User: What chemical problem does this site pose? The target is a non-heme iron oxygenase ferredoxin subunit from Actinomycetota, and the binder is a 90-residue helical minibinder.

Target sequence: MTELTRLCALDDIDPEAGLRVDVGELRIALVRIDDDVYAIGDRCSHADVSLADGEVDVDDCAIECPKHGSLFSLTTGEPLSMPAVRPVPVYSIEVVGPDVMLRPAAADQAPDVPAQESS

Starting binder: SYYARYAGRLMTREEVVDDLEFTREVIEELIELSDRGELSPEQFEEAAGYQLMDIEELLEQIGGRFPDLRRIAEELYERAEEGMEERRRR

This is the structural model for those sequences.
């Protein structure tokens, strides 16, 4: 289960806009800024609405929830403004040729426990 | 506006149940975060206040329909208000 899963074509996502995709049980908002694509959980953590329908804030690399206006970071999933107080998940994706691909989560855990810098 | 789409349509019972379940989850989350010290009383009041507004709109949508769901909405409203009052007290 280390294979990438195709989500959509890059061209399916309008510039500076979001697109909701559902894959398995995952509900993902794909957000395009130029040719970069970000993937976060689509369900706003404060209101049951689609973040993919929100306005993209290019300068903050974020998207605004369309109901109450909470801004979510596209890179960390963290809310940058109230009323949302909880993050949404962030998914690992890459663009391969014309396609946006979802990188699978590790089978059970992150593969490595980083060594602490020793004395 | 976002709600203009719904002005001419009544919510079904199932839609009201789903909205109440999401609202309950948000309120419980706000309480939990506040109890862990991850929200100030002011942050709790702001976030919970948006939930109160959403419940008020839901109660208007329900009207006289679904008295059992209306009671649940009123209990959630009261829970959020009590949470705000408890955090104001020191």
């Amino acid at each position: 289960m280390t294979e990438l899963t195709r989500l959509c074509a890059l061209d399916d996502i309008d510039p500076e806009a979001g697109l909701r995709v559902d894959v398995g049980e995952l509900r993902i908002a794909l957000v395009r800024i130029d040719d970069d694509v970000y993937a976060i959980g689509d369900r706003c953590s404060h209101a049951d609405v689609s973040l993919a329908d929100g306005e993209v804030d290019v300068d903050d690399c974020a998207i605004e929830c369309p109901k109450h206006g909470s801004l979510f970071s596209l890179t960390t999933g963290e809310p940058l403004s109230m009323p949302a107080v909880r993050p949404v998940p962030v998914y690992s994706i890459e663009v391969v040729g014309p396609d946006v691909m979802l990188r699978p989560a590790a089978a059970d855990q992150a593969p490595d426990v980083p060594a602490q810098e020793s004395s | 506006s976002y709600y203009a789409r719904y002005a001419g349509r009544l919510m079904t019972r199932e839609e009201v149940v789903d909205d109440l379940e999401f609202t309950r989850e948000v309120i419980e989350e706000l309480i939990e975060l506040s109890d862990r010290g991850e929200l100030s009383p002011e942050q709790f009041e702001e976030a919970a206040g948006y939930q109160l507004m959403d419940i008020e709109e839901l109660l208007e949508q329900i009207g006289g329909r679904f008295p059992d769901l209306r009671r649940i909405a009123e209990e959630l409203y009261e829970r959020a208000e009590e949470g705000m009052e408890e955090r104001r007290r020191r």

Model: The site is almost all loop, with exposed backbone, histidines and charged side chains beside a small nonpolar stretch formed by target Met82, Pro83 and Val85. A binder has to cover the greasy part without leaving the polar groups short of partners, and this one starts out facing the site with its second and third helices. Every structure here is a computed model, and every binding outcome is a prediction drawn from it, not a measurement.

User: The first round makes the binder replacements Tyr3Asp/Asp54Gly. What happens?

Model: The variant is less likely to bind, by the model, and has no reliable pose. Binder Tyr3 has no lasting contact, but Asp54, on helix 3, forms a salt bridge with target Lys67 and a hydrogen bond with His68. Glycine can make neither and also weakens helices, so it is the likelier cause.

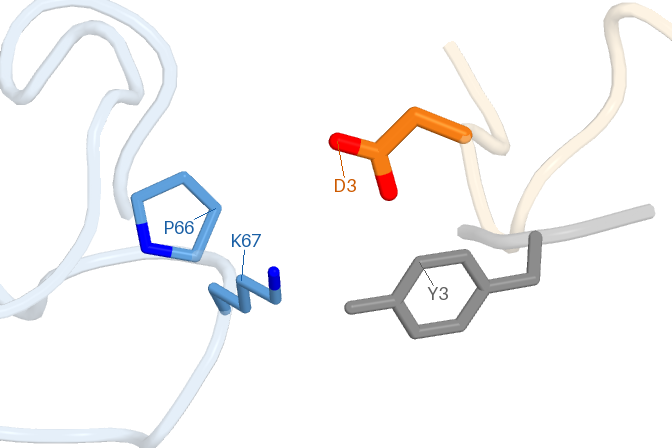
Tyr3Asp near target Pro66 and Lys67, overlaid on the earlier pose, with the old side chain gray, the new one orange and target residues blue. Here and below, any dashes link polar atoms that lie close in one sampled model; some don't hold up in repeat predictions, and the text doesn't count them.

User: What about Glu29Ala/Leu33Lys/Leu39Gln?

Model: The model rates binding as less likely and cannot place the binder with confidence. On helix 2, Glu29 rests against target Arg86 and Leu33 against Val85, which the binder's loop residue Leu39 grazes. Making both leucines polar probably spoils the cover over that valine, and the lysine may be repelled by the arginine.

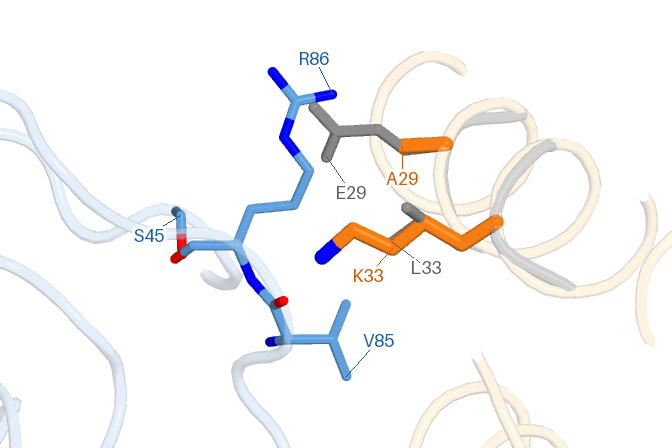
Glu29Ala/Leu33Lys overlaid on the earlier pose, with target Ser45, Val85 and Arg86.

User: And Phe22Leu/Leu39Val?

Model: This pair is also predicted to be less likely to bind, with no dependable pose. The ring of binder Phe22, on helix 2, lies across target Arg43, His46, Ala47 and Asp48. Leucine offers no such broad, flat face, which may matter more than shortening Leu39 at the rim.

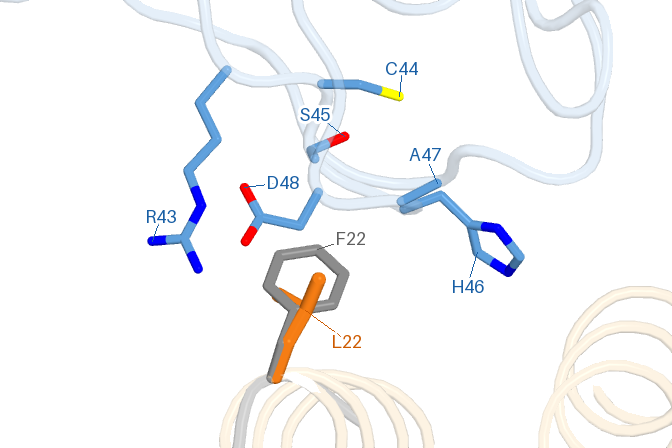
Phe22Leu overlaid on the earlier pose, beside the target loop from Arg43 to Asp48.

User: How does Glu46Asn/Ala47Tyr/Tyr50Phe fare?

Model: Its modelled chance of binding falls, and its placement is uncertain. All three sit on helix 3: Glu46 against target Met82, Ala47 just reaching target His46, Met82 and Pro83, and Tyr50 against His68 and Pro83. A tyrosine may not fit in the alanine's space, though the shorter asparagine or the lost hydroxyl could contribute.

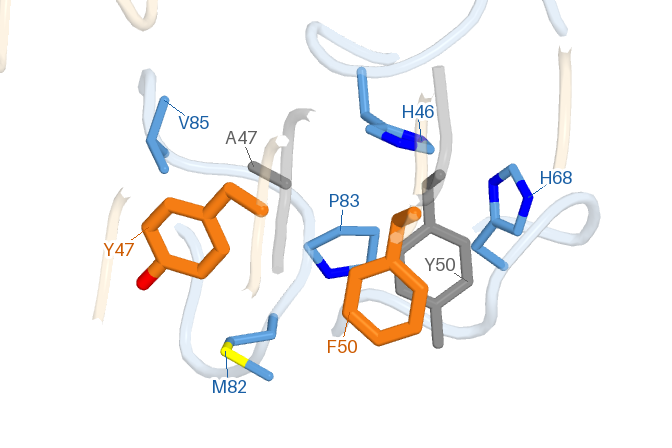
Tyr50Phe and Ala47Tyr with target His46, His68, Met82, Pro83 and Val85.

User: What does Tyr2Arg/Leu30Lys/Tyr50Trp do?

Model: It makes binding less likely in the model, and no clear pose emerges. Binder Tyr2 skims target Lys67 and Leu30 touches Val85, so the replacements would set a positive charge beside a lysine and another on a nonpolar surface. Tryptophan may also be too bulky against target His68 and Pro83. These effects cannot be separated.

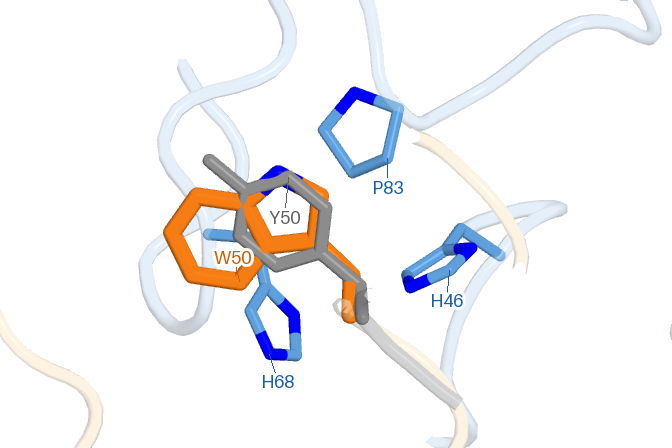
Tyr50Trp with target His46, His68 and Pro83.

User: What comes of Tyr3Arg/Glu46Met?

Model: By the model, it is about as likely to bind as the start, which remains the best design so far. Binder position 3 has no lasting contact with either side chain, and methionine leans on target Met82 as the glutamate does. That suggests position 46 does not need a negative charge.

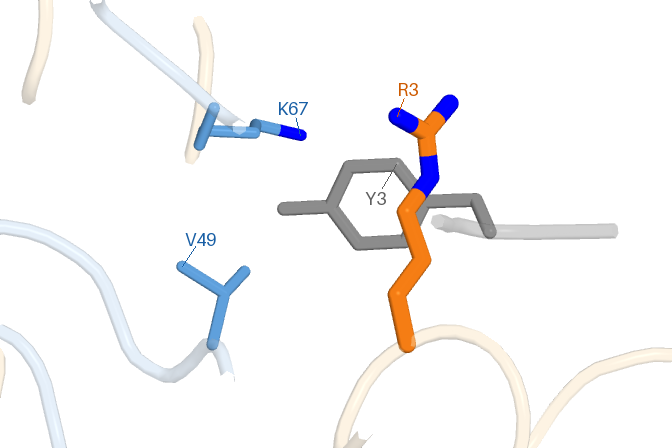
Tyr3Arg with target Val49 and Lys67, the old binder overlaid on the new pose.

User: And Gln43Asn/Ala47Asn?

Model: Binding becomes less likely, the model says, and the pose is unresolved. Binder Gln43, on helix 3, lies against target Met82, which a shorter side chain may struggle to reach. At binder position 47, asparagine adds polar bulk close to target Pro83, and it is a poorer helix former than alanine.

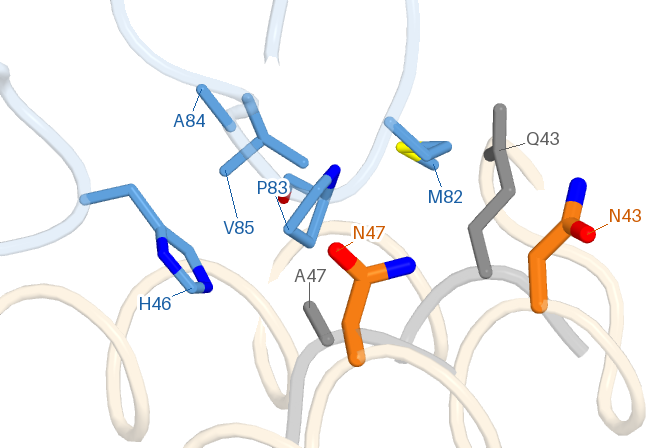
Ala47Asn and Gln43Asn with target His46 and Met82 through Val85.

User: How about Glu46Gly/Ala47Leu?

Model: The prediction is a binder less likely to bind, with no trustworthy placement. Glycine removes the side chain that meets target Met82 and may loosen helix 3. Leucine matches the nonpolar character of target Pro83 but could be too large for the gap, so either replacement may be responsible.

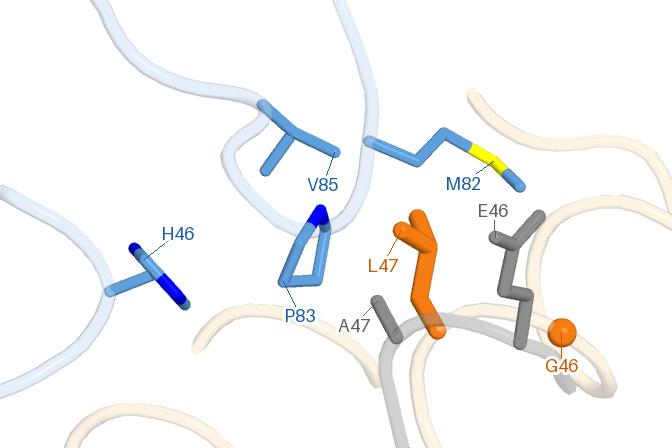
Ala47Leu and Glu46Gly with target His46, Met82, Pro83 and Val85.

User: What is the outcome of Asp18Asn/Gln43Lys/Gln51Lys?

Model: This variant is far more likely to bind, by the model, and becomes the best design so far. Binder position 18 makes no steady contact before or after, and Lys43 keeps the contact with target Met82. On helix 3, Lys51 still lies against target His46 and hydrogen bonds to its backbone, but loses the glutamine's bond to the side chain. Binder Asp54 now also presses against target His68.

Lysine's ammonium group suits a backbone carbonyl, and all three replacements make the binder less negative, which may help against an acidic target. No one of them can take the credit.

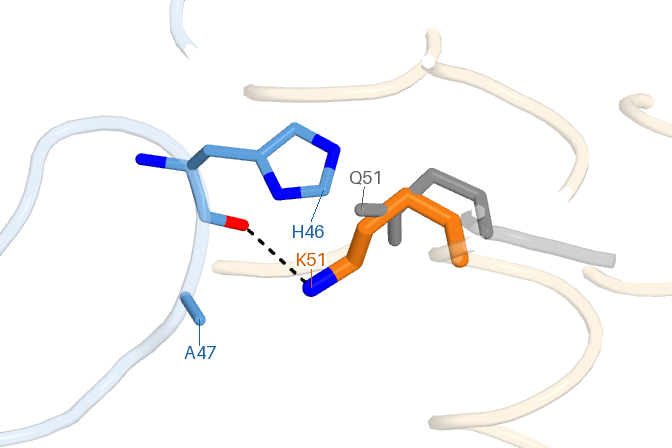
Gln51Lys with target His46 and Ala47.

User: Starting from that design, what does Ala47Lys/Lys51Leu give?

Model: A variant far less likely to bind, according to the model, and without a convincing pose. In the best design so far, binder Ala47 sits against target Pro83, and its backbone hydrogen bonds to target His46. Lysine probably crowds that close approach, while leucine cannot reproduce Lys51's bond to the target backbone.

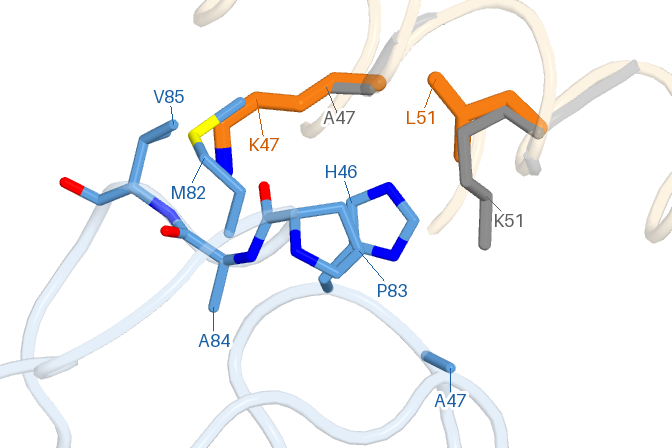
Ala47Lys/Lys51Leu overlaid on the earlier pose, with target His46, Ala47 and Met82 through Val85.

User: And Ser1Asp/Asp54Ser?

Model: The predicted likelihood of binding drops sharply, and the binder finds no settled position. Its Ser1 has no regular contact, whereas Asp54 touches and hydrogen bonds to target His68. Serine is shorter and uncharged, so it probably cannot stand in for the carboxylate.

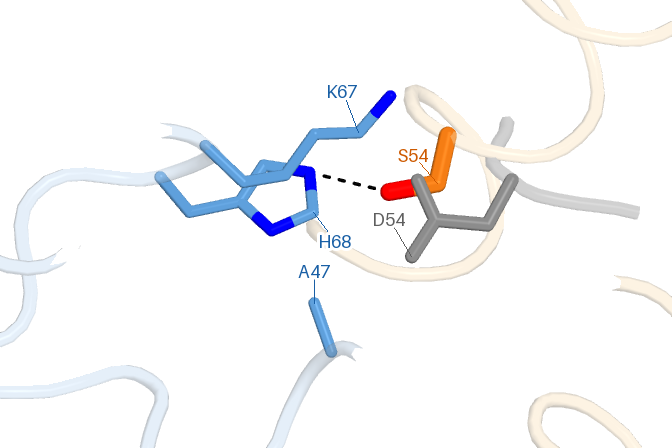
Asp54Ser with target Ala47, Lys67 and His68.

User: What about Leu33Met/Leu39Ile/Lys43Arg?

Model: The model finds it less likely to bind than the best design so far. Binder Met33 keeps the leucine's contact with target Val85 but loses the one with Arg86, while Ile39 still meets Val85 and Arg43 still meets target Met82. Elsewhere, binder Tyr2 gains a contact with target Pro66, and Arg5 a hydrogen bond to the backbone of target Asp48. A poorer fit near target Arg86 is possible, but the contacts do not clearly explain the decline.

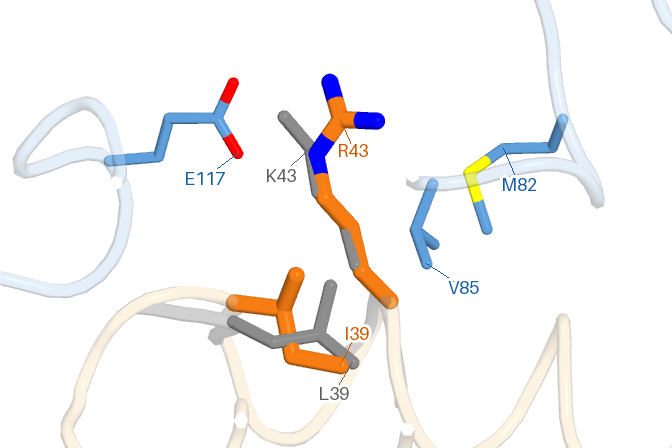
Lys43Arg and Leu39Ile with target Met82, Val85 and Glu117, the old binder overlaid on the new pose.

User: How does Glu29Gln/Glu46Val turn out?

Model: It is more likely to bind, in the model's estimate, and takes over as the best design so far. Binder Gln29 stays against target Arg86 but gives up the salt bridge that Glu29 makes in the preceding best. Val46 rests on target Met82, a natural nonpolar pairing. Since methionine there brings no evident gain in an earlier round, greasiness alone may not be the reason, and shedding two negative charges could also help.

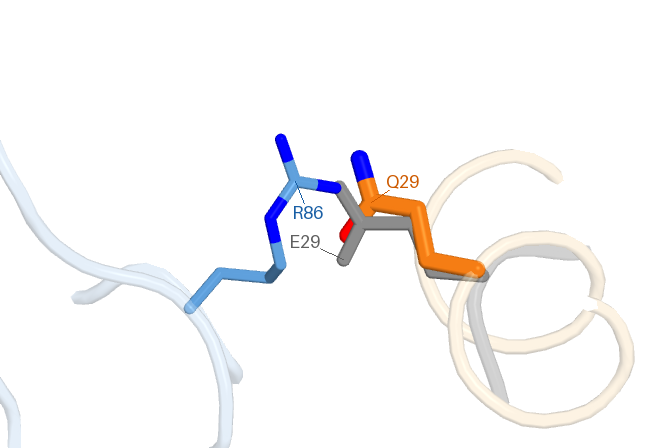
Glu29Gln with target Arg86.

User: What follows from Arg5Tyr/Lys43Pro/Tyr50His?

Model: Binding is far less likely, by the model. On helix 1, Arg5 only brushes target Asp48, and its tyrosine replacement meets Val49. Binder Pro43 still touches target Met82, though proline can distort a helix. Binder His50 keeps the contacts with target His68 and Pro83 but loses the tyrosine's with His46, and Asp54 no longer presses on His68. Helix 3 appears to be seated less well.

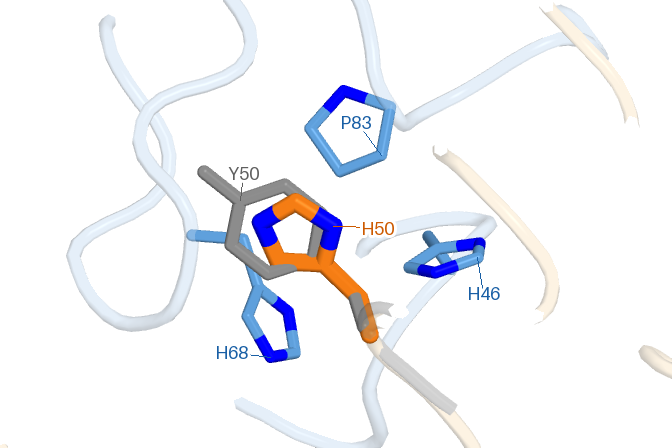
Tyr50His with target His46, His68 and Pro83.

User: And Leu30Tyr/Ala47Gln?

Model: Here the model judges binding much less likely and offers no firm pose. Both replacements add bulk, at binder Leu30 against target Val85 and at binder Ala47 against target His46 and Pro83. They may hold the helices away from the surface.

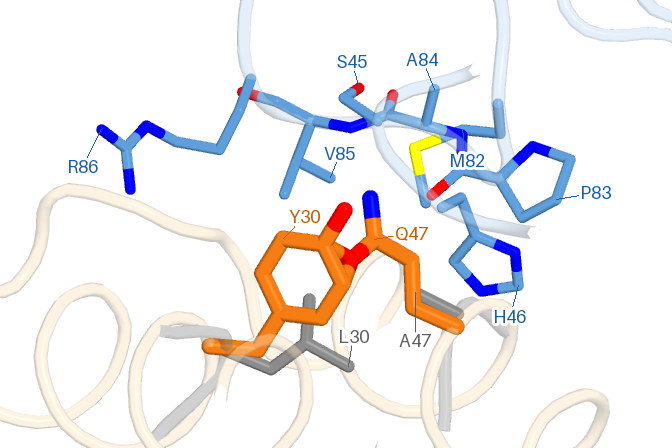
Ala47Gln/Leu30Tyr overlaid on the earlier pose, with target Ser45, His46 and Met82 through Arg86.

User: What does Glu28Arg/Arg71Glu do?

Model: The modelled likelihood of binding rises, making this the best design so far. Neither binder position 28, on helix 2, nor position 71, on helix 4, has a steady target contact before or after, and the net charge is unchanged. Contacts do not explain the gain, which might come from charge placement within the binder.

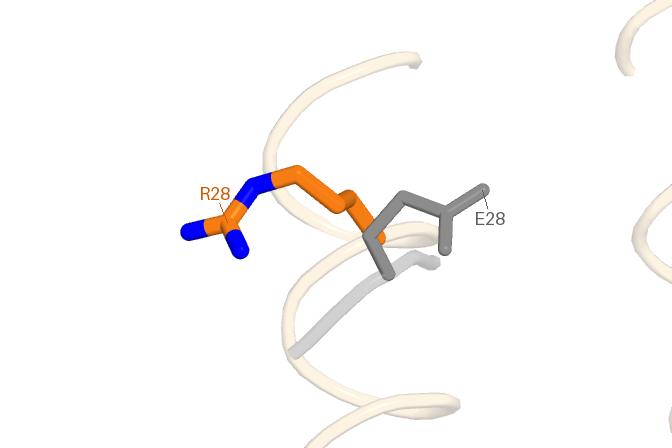
Glu28Arg, with no target residue close enough to be drawn.

User: And Lys43Gln/Tyr50Ile?

Model: That variant is less likely to bind, going by the model, and is not kept. Binder Gln43 still meets target Met82, and Ile50 touches target His46, His68 and Pro83 just as the tyrosine does. The partners are unchanged, so the cost may lie in losing a positive charge or a flat ring against the histidines and proline.

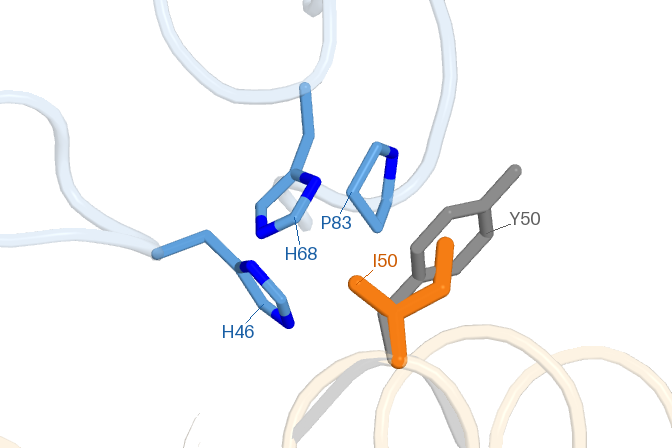
Tyr50Ile with target His46, His68 and Pro83, the old binder overlaid on the new pose.

User: Which design is best overall?

Model: The one carrying Asp18Asn/Glu28Arg/Glu29Gln/Gln43Lys/Glu46Val/Gln51Lys/Arg71Glu. By the model, it is far more likely to bind than the start, and its interface is predicted with confidence.

Final binder: SYYARYAGRLMTREEVVNDLEFTREVIRQLIELSDRGELSPEKFEVAAGYKLMDIEELLEQIGGRFPDLREIAEELYERAEEGMEERRRR

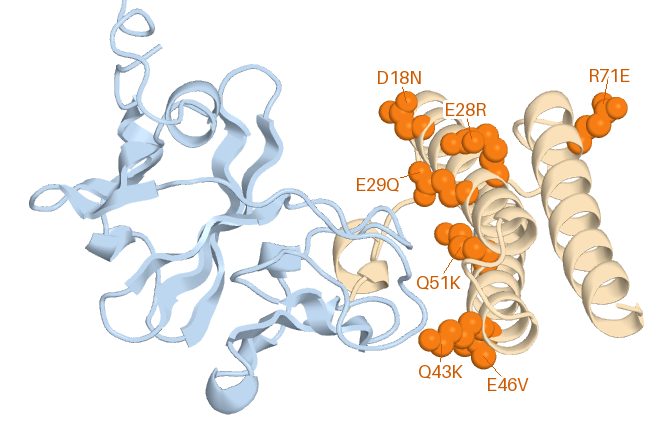
The whole final complex, with the target pale blue, the binder pale orange and side chains that differ from the start as orange spheres.

User: So what does this target want from a binder?

Model: The predictions favor a close-fitting helix 3, with a small alanine at binder position 47 against target His46 and Pro83, tyrosine at 50 across both target histidines and Pro83, and lysine at 51 bonding to the His46 backbone. Aspartate at 54 engages target Lys67 and His68, with binder Glu57 also pairing with Lys67. Binder Lys43 and Val46 cover target Met82.

Around that core, they favor binder Phe22 over the target loop from Arg43 to Asp48, Val26 against target His46, and leucines at 30, 33 and 39 near target Val85 and Arg86. On helix 1, Tyr2 meets target Val49 and Lys67, and Arg5 forms a salt bridge with target Asp53. A less negative binder also appears to be preferred.

Because the replacements come in groups, each lesson is an inference. Still, the predictions argue against enlarging binder Ala47, removing the Asp54 carboxylate, replacing Phe22 or Tyr50, putting charges against target Val85, and introducing glycine or proline into helix 3.